# An antibody Fv against a head-tail adaptor protein

The surface this antibody covers on its target, a head-tail adaptor protein from Acidobacteriota, combines several strands, their adjoining loops and part of a helix. It offers exposed backbone, a small hydrophobic patch and several arginines. The structures and binding effects described here, however plausible, are computed predictions and have not been measured.

Target: MSEAKRKEREAEAEETRTIAGRRFRRQGGGAWVDTAYQPAQATVNVRRGSEQFRALVADTPELRSIANAFSGEVIVVWQGRAYRIR

Starting Fv: VH: QVQLQQSGAEVMKPGASVKISCKGTGYTFTDHYMEWVKQRPGHGLERIGEIDAQYGIINYNEKFRGKATFTADKSSKTAYMQLSSLTSEDSAVYYCARPDSDHWAMAYWGQGTSVTVSS VL: DVLMTQTPLSLPVSLGDQASISCRSSQSLVDDDGDSYLEWYLQKPGQSPKLLIYKASNRASGVPDRFSGSGSGTDFTLKISRVEAEDLGVYYCFQDMDDPYTFGGGTKLEIK

Backbone model:
Amino acid sequence: MSEAKRKEREAEAEETRTIAGRRFRRQGGGAWVDTAYQPAQATVNVRRGSEQFRALVADTPELRSIANAFSGEVIVVWQGRAYRIR
Amino acid sequence: QVQLQQSGAEVMKPGASVKISCKGTGYTFTDHYMEWVKQRPGHGLERIGEIDAQYGIINYNEKFRGKATFTADKSSKTAYMQLSSLTSEDSAVYYCARPDSDHWAMAYWGQGTSVTVSS
Amino acid sequence: DVLMTQTPLSLPVSLGDQASISCRSSQSLVDDDGDSYLEWYLQKPGQSPKLLIYKASNRASGVPDRFSGSGSGTDFTLKISRVEAEDLGVYYCFQDMDDPYTFGGGTKLEIK
């Protein structure tokens, strides 16, 4: 089986994306979760269009790119912290 | 049809731990967060945090970090909140709540679980 | 933390009166798209809270049209056009714009 066909089957079975060097997996509830996220790791909720969001992404183009790449909830692990961007 | 059934009232001694359950029926349990809310007489409502039953994604209000611990059991469709090192300030009614699928506000609520910590 | 201030603390009414409850936030609750992340809940005596309004002005399923929400930014109002006995209880506003998400202190709607 070719590498391209294997990757296609993995995408069909489990949808994934790579943005700004981080890999994300789609969950059954529609959220995208950084593959580095550890179960039960506490998240900080950050809503797009809020002052908290603007402060978070002000000096972090990677997080801005990740938030812009997804229209819904995304869980990203950044510098040891888990953010739930919603 | 969505129903959140909570465990019964608890009377506890200071320093003990208590675990409150919330069973969700009438929907796909793993598709939704479960939220937890505290109601202490004279102090209104406080949101404690939330857990996703499928992947264990958790948020805590920092005020309750170390006090509350969330877990969920997919097979029994039950979310749990454990309260540790109980004091009289933990005497309250605790609610579980589930967001609506479309607008995410807390549309479905359990009946509440009373915890009384005798001093 | 976003402070949610409700006024009045207690609102005595007669059945059939119009009632108005205010909620003020210490920070803006409106996002770049113009949505305000402000909700209203009613807790009737001996019952769990029930959702009335989401995104400042949208009635939840099954909520009578005598309930209306308005406001944006930091100032929000819940109005009841004609109070009925089933409307009595404590009303809470709630913000889910900024973590930690917070409730107002409550407004008790009670009979004069």

Binder residues are marked HC (heavy chain) or LC (light chain) and numbered sequentially along each chain. Unmarked residues belong to the target. Each variant is built on, and compared with, the parent sequence, the best design so far.

## 1. HC 57 and LC 101

HC I57→F enlarges a residue resting on Y37 and I75, while LC Y101→D replaces one that lies against N45 and hydrogen-bonds to R86. The variant is predicted to perform worse than the parent sequence. The phenylalanine also reaches V33, but the aspartate only grazes R86, suggesting that charge cannot replace the tyrosine's reach.

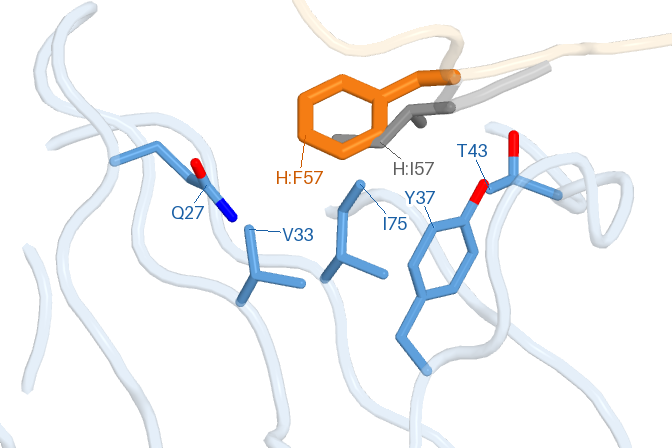
HC I57→F near V33, Y37 and I75, with the old side chain gray, the new one orange and target residues blue. The close-ups each come from a single predicted structure, whose polar contacts are dashed; the discussion ignores those that don't recur across predictions.

## 2. HC 31 and HC 57

HC D31→T alters a residue with no steady contact, and HC I57→A trims the side chain on Y37 and I75. In the model, the variant matches the parent sequence, which is retained. The threonine makes no steady contact either, and the alanine keeps only Y37, so touching I75 seems dispensable.

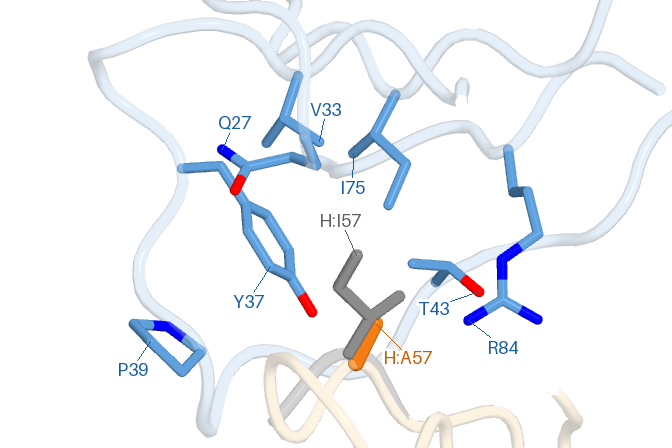
HC I57→A with Y37, I75 and neighboring target residues.

## 3. HC 33 and LC 101

HC Y33→F removes the hydroxyl from a tyrosine bonded to E73 and R84; LC Y101→I replaces the tyrosine at N45 and R86. Together they greatly weaken predicted binding. No reliable bound arrangement emerges, and the loss of either tyrosine's hydrogen bonding could be responsible.

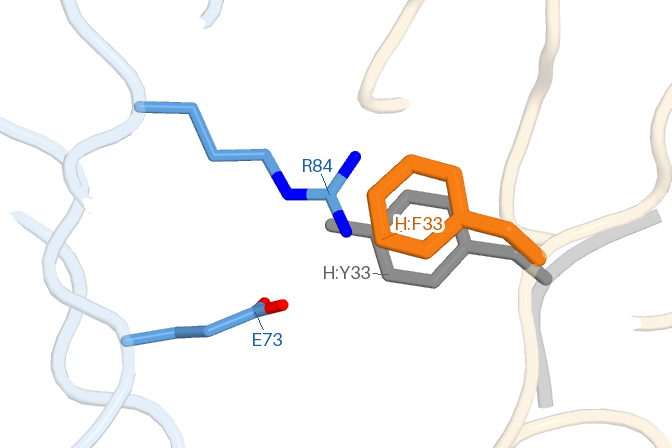
HC Y33→F with E73 and R84.

## 4. HC 57 and LC 99

HC I57→S puts a polar group at the Y37–I75 patch. LC D99→N neutralizes a residue bonded to the N45 backbone and, through its own backbone, to Q52. The predicted outcome is a large loss of binding, and the model cannot place the antibody with confidence. Since alanine is tolerated at HC 57, polarity there or the lost LC charge is a likelier cause than size.

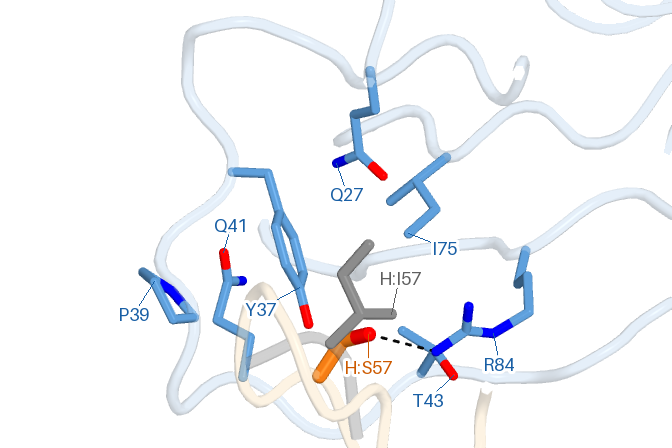
HC I57→S amid Y37, T43 and I75.

## 5. LC 30 and LC 98

LC V30→N changes a residue that just brushes G49, and LC D98→E lengthens one lying against Q52. The variant is predicted to perform better and becomes the parent sequence. The asparagine stays marginal, while the glutamate contacts E51 and Q52 and hydrogen-bonds to their backbone. Its extra methylene plausibly brings the start of the helix within reach, though the substitutions are not tested apart.

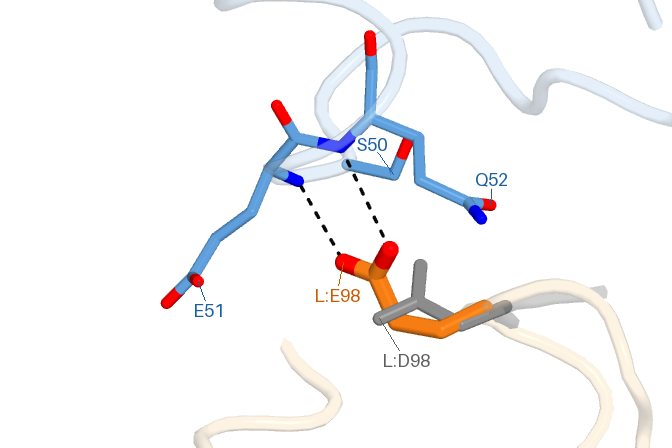
LC D98→E beside S50, E51 and Q52.

## 6. HC 52 and HC 54

HC D52→Q and HC Q54→E move a negative charge along CDR-H2, between residues with no steady target contact. The variant outperforms the parent sequence in the prediction, and both substitutions are carried forward. HC E54 only skims Q27, so the contacts do not explain the gain.

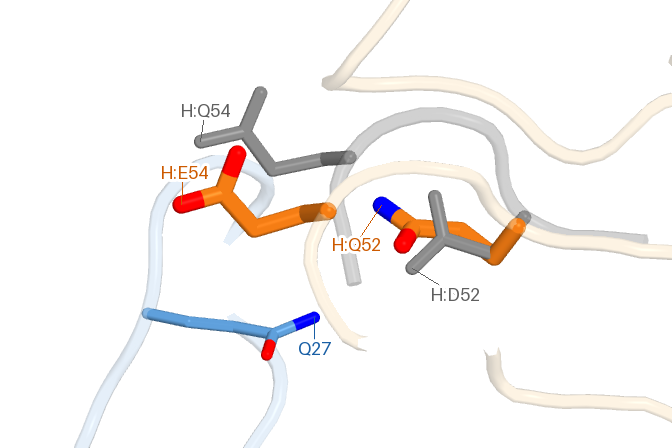
HC D52→Q and HC Q54→E near Q27.

## 7. HC 33 and LC 37

HC Y33→K replaces the ring bonded to E73 and R84, and LC Y37→G removes the side chain resting on R47. The pair sharply weakens modelled binding. The lysine forms a salt bridge with E73 but sits close to the positive R84, while the glycine leaves R47 largely uncovered. Both repulsion and lost packing may contribute.

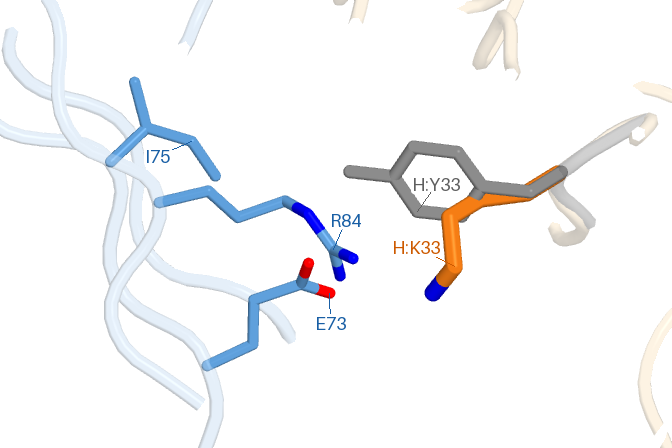
HC Y33→K with E73, I75 and R84.

## 8. LC 37 and LC 99

LC Y37→V shrinks the residue on R47, and LC D99→E extends the acid at N45 and Q52. The computed outcome is no real change in binding, so the parent sequence stands. Valine still meets R47, and glutamate preserves the aspartate's hydrogen bonds. Some bulk at LC 37 and an acid at LC 99 apparently suffice.

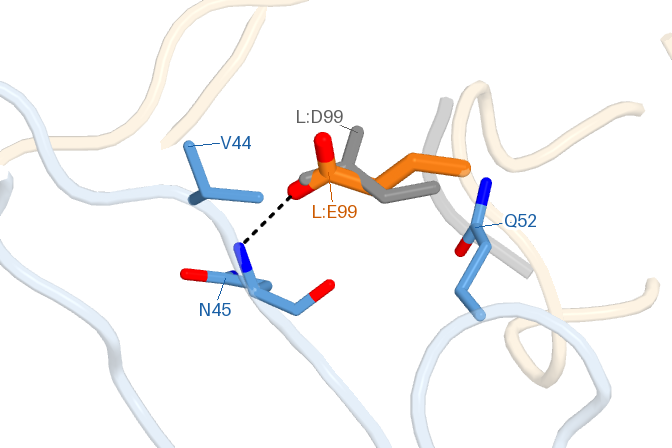
LC D99→E with V44, N45 and Q52.

## 9. HC 59 and LC 101

HC N59→D charges an amide bonded to N45 and the T43 backbone; LC Y101→V shortens the residue at N45 and R86. The variant is predicted to perform far worse than the parent sequence. The aspartate keeps N45 but loses T43, perhaps because it cannot donate a hydrogen bond. The valine scarcely reaches R86, and other bonds to N45 also disappear.

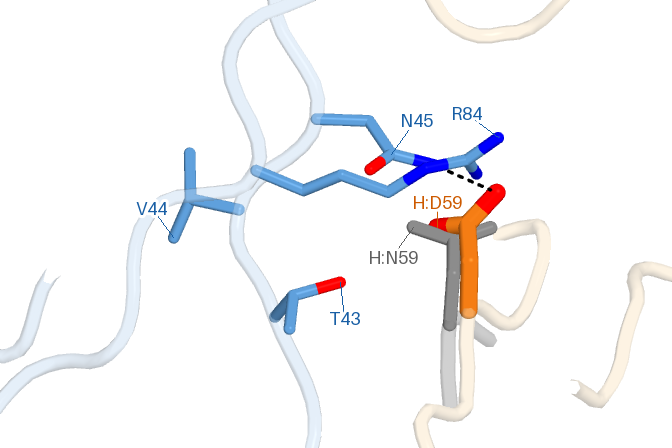
HC N59→D with T43, V44, N45 and R84.

## 10. HC 52 and LC 98

HC Q52→D restores the original aspartate at a position without steady contact, and LC E98→H replaces the glutamate bonded to the E51 and Q52 backbone. The modelled variant falls far short of the parent sequence. The histidine hardly touches Q52, and the aspartate now sits near the acidic HC E54. Either a poor fit at the helix or crowded charge could be the cause.

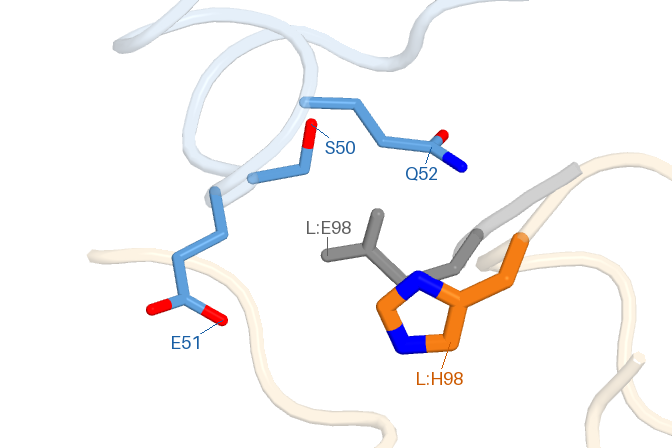
LC E98→H beside S50, E51 and Q52.

## 11. HC 31 and HC 58

HC D31→T changes a residue now grazing G28 and G29. HC I58→V shortens one that rests on A40 and pairs with the T43 backbone. The substitutions strengthen predicted binding and enter the parent sequence. Valine keeps those contacts, threonine settles against G29, and HC Q52 gains a hydrogen bond to Q27. A closer fit at this edge may explain the gain, though neither substitution can be credited alone.

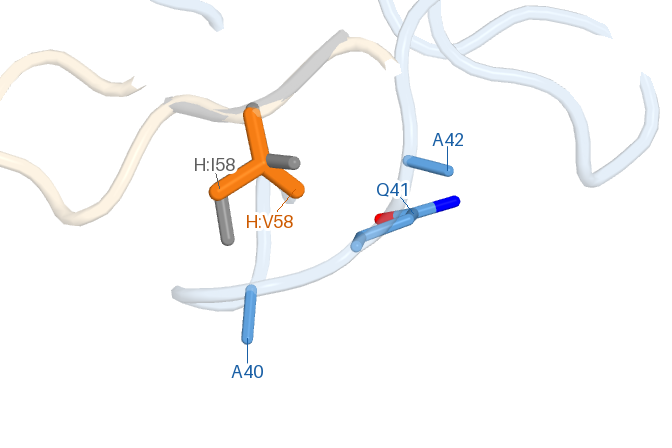
HC I58→V with A40, Q41 and A42.

## 12. HC 56 and LC 97

HC G56→E adds a side chain where the backbone bonds to Y37 and A40, and LC M97→L replaces a residue lying on R47 and S50. The expected outcome is essentially unchanged binding, and neither is kept. Existing contacts persist, and the glutamate adds packing on P39 and A40. The backbone probably does the important work at HC 56.

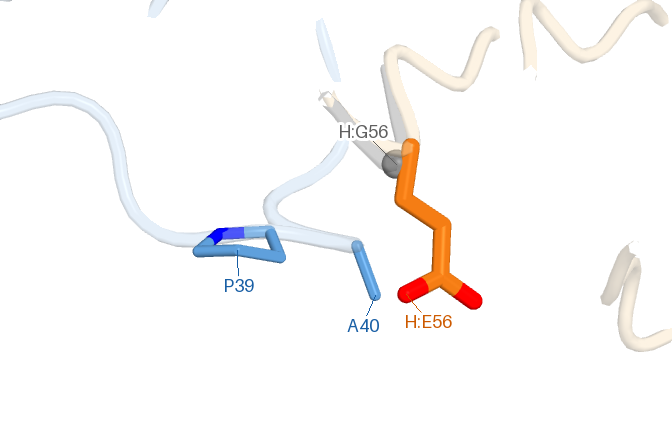
HC G56→E beside P39 and A40.

## 13. HC 33 and HC 50

HC Y33→L removes the tyrosine at E73 and R84. HC E50→K reverses a charge that pairs with R84 and hydrogen-bonds to N45. The variant is predicted to perform far worse, and no dependable complex is obtained. R84 would lose both partners and face a like charge, a likely reason.

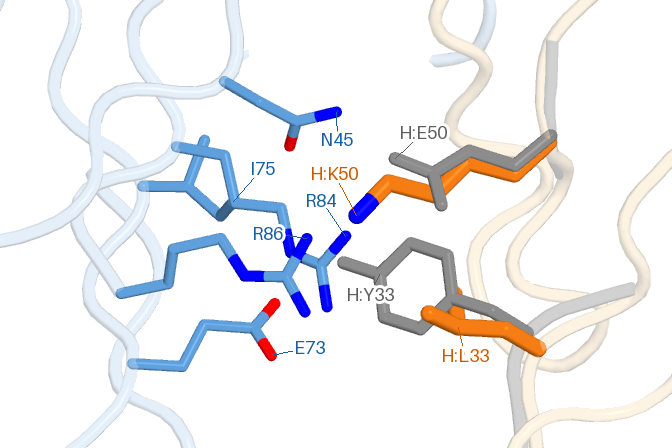
HC Y33→L and HC E50→K, laid onto the parent's pose, with N45, E73, R84 and R86.

## 14. HC 59 and LC 32

HC N59→K replaces the amide bonded to the T43 backbone, and LC D32→N neutralizes the salt-bridge partner of R54. The variant underperforms the parent sequence by a wide predicted margin. The lysine lies against N45 without bonding to T43, LC D99 and LC Y101 lose interactions with N45, and R54 keeps only a hydrogen bond. Both changes move the binder toward positive charge, which probably suits this basic surface poorly.

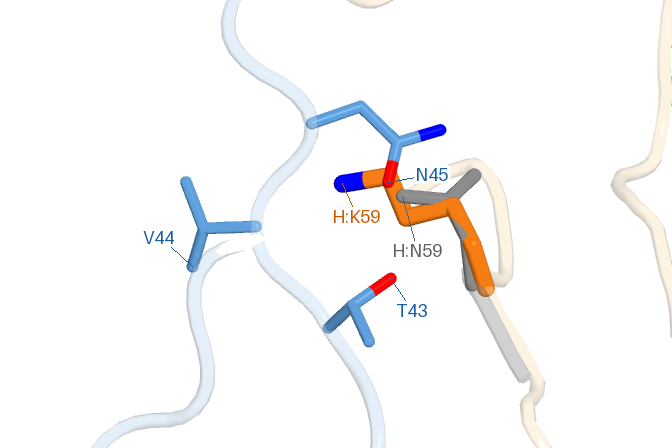
HC N59→K with T43, V44 and N45.

## 15. HC 56 and LC 98

HC G56→P stiffens the backbone bonded to Y37 and A40, and LC E98→P removes the carboxylate at E51 and Q52. The prolines leave predicted binding as it is and are not adopted. HC P56 keeps its backbone bonds and adds packing on P39 and A40, while LC P98 only rests on Q52. Either the glutamate's bonds are dispensable or gains elsewhere offset them.

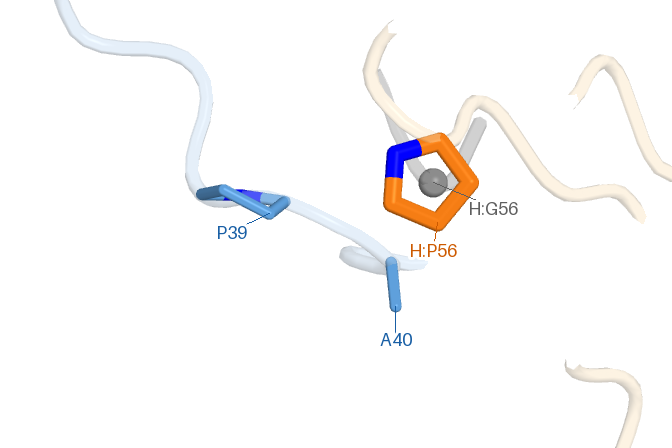
HC G56→P beside P39 and A40.

## 16. HC 55 and LC 98

HC Y55→S removes a ring lying on Q27 and V33, and LC E98→Y replaces the glutamate at E51 and Q52. The computed outcome is no appreciable change, leaving the parent sequence in place. Serine hydrogen-bonds to Q27, while the new tyrosine covers S50 and Q52 and bonds to the E51 backbone. Both sites seem able to trade one kind of contact for another.

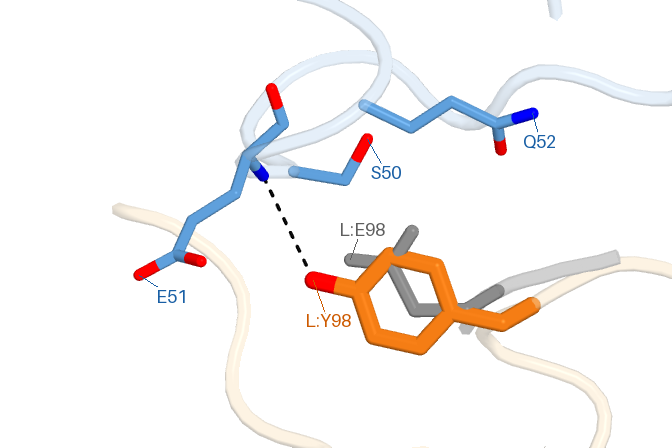
LC E98→Y beside S50, E51 and Q52.

## 17. HC 55 and LC 98

HC Y55→F keeps the ring on Q27 and V33, again with LC E98→Y at E51 and Q52. The variant is predicted to perform on par with the parent sequence and is not adopted. Phenylalanine additionally reaches R25, and the tyrosine repeats its contacts. Since serine fares similarly in the same background, the ring at HC 55 appears optional.

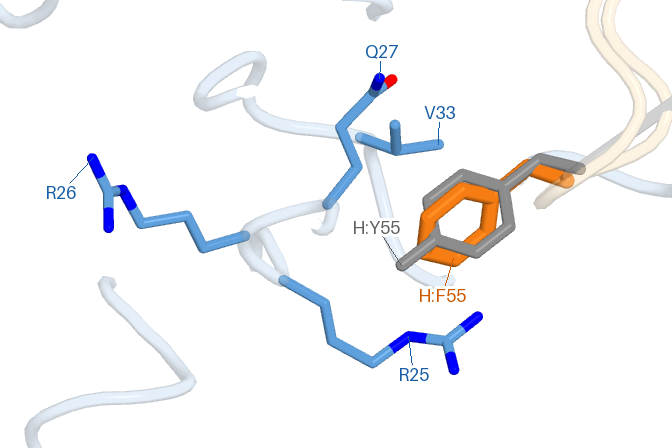
HC Y55→F with R25, R26, Q27 and V33.

## What the target asks of a binder

The best design is variant 11, which carries HC D31→T, HC D52→Q, HC Q54→E, HC I58→V, LC V30→N and LC D98→E. It has a confidently modelled interface and is predicted to bind far better than the starting Fv.

Final Fv: VH: QVQLQQSGAEVMKPGASVKISCKGTGYTFTTHYMEWVKQRPGHGLERIGEIQAEYGIVNYNEKFRGKATFTADKSSKTAYMQLSSLTSEDSAVYYCARPDSDHWAMAYWGQGTSVTVSS VL: DVLMTQTPLSLPVSLGDQASISCRSSQSLNDDDGDSYLEWYLQKPGQSPKLLIYKASNRASGVPDRFSGSGSGTDFTLKISRVEAEDLGVYYCFQDMEDPYTFGGGTKLEIK

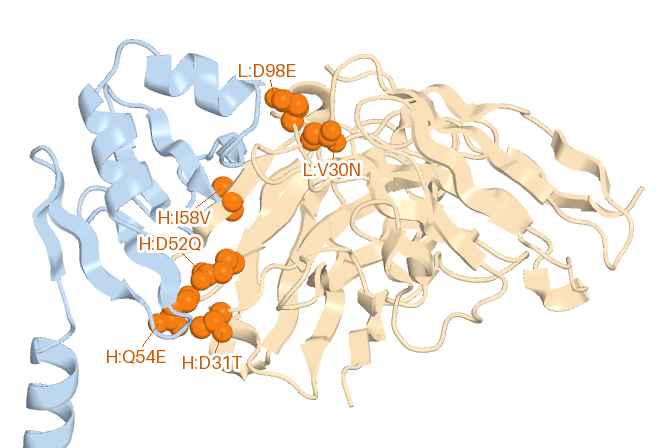
The final complex, with the target pale blue, the binder pale orange and side chains that differ from the start shown as orange spheres.

The predictions favor a polar core: tyrosine at HC 33 for E73 and R84, asparagine at HC 59 for the T43 backbone, and tyrosine at LC 101 for N45 and R86. Every variant replacing one of these fares worse, although each carries a second substitution. Acids are favored opposite the arginines, with HC E50 at R84, LC D32 at R54 and LC D96 at R47, and either acid serves at LC 99 beside N45.

Around this core, the models favor backbone hydrogen bonds from HC 56 and HC 58, a nonpolar side chain at HC 57, and enough bulk at LC 37 to cover R47. HC 55, HC 56 and LC 98 accept varied side chains, and the predicted gains come from modest changes at the rim. The predictions argue against lysine near R84 or N45, neutralizing the interface acids, and exchanging the core tyrosines for smaller or purely hydrophobic residues.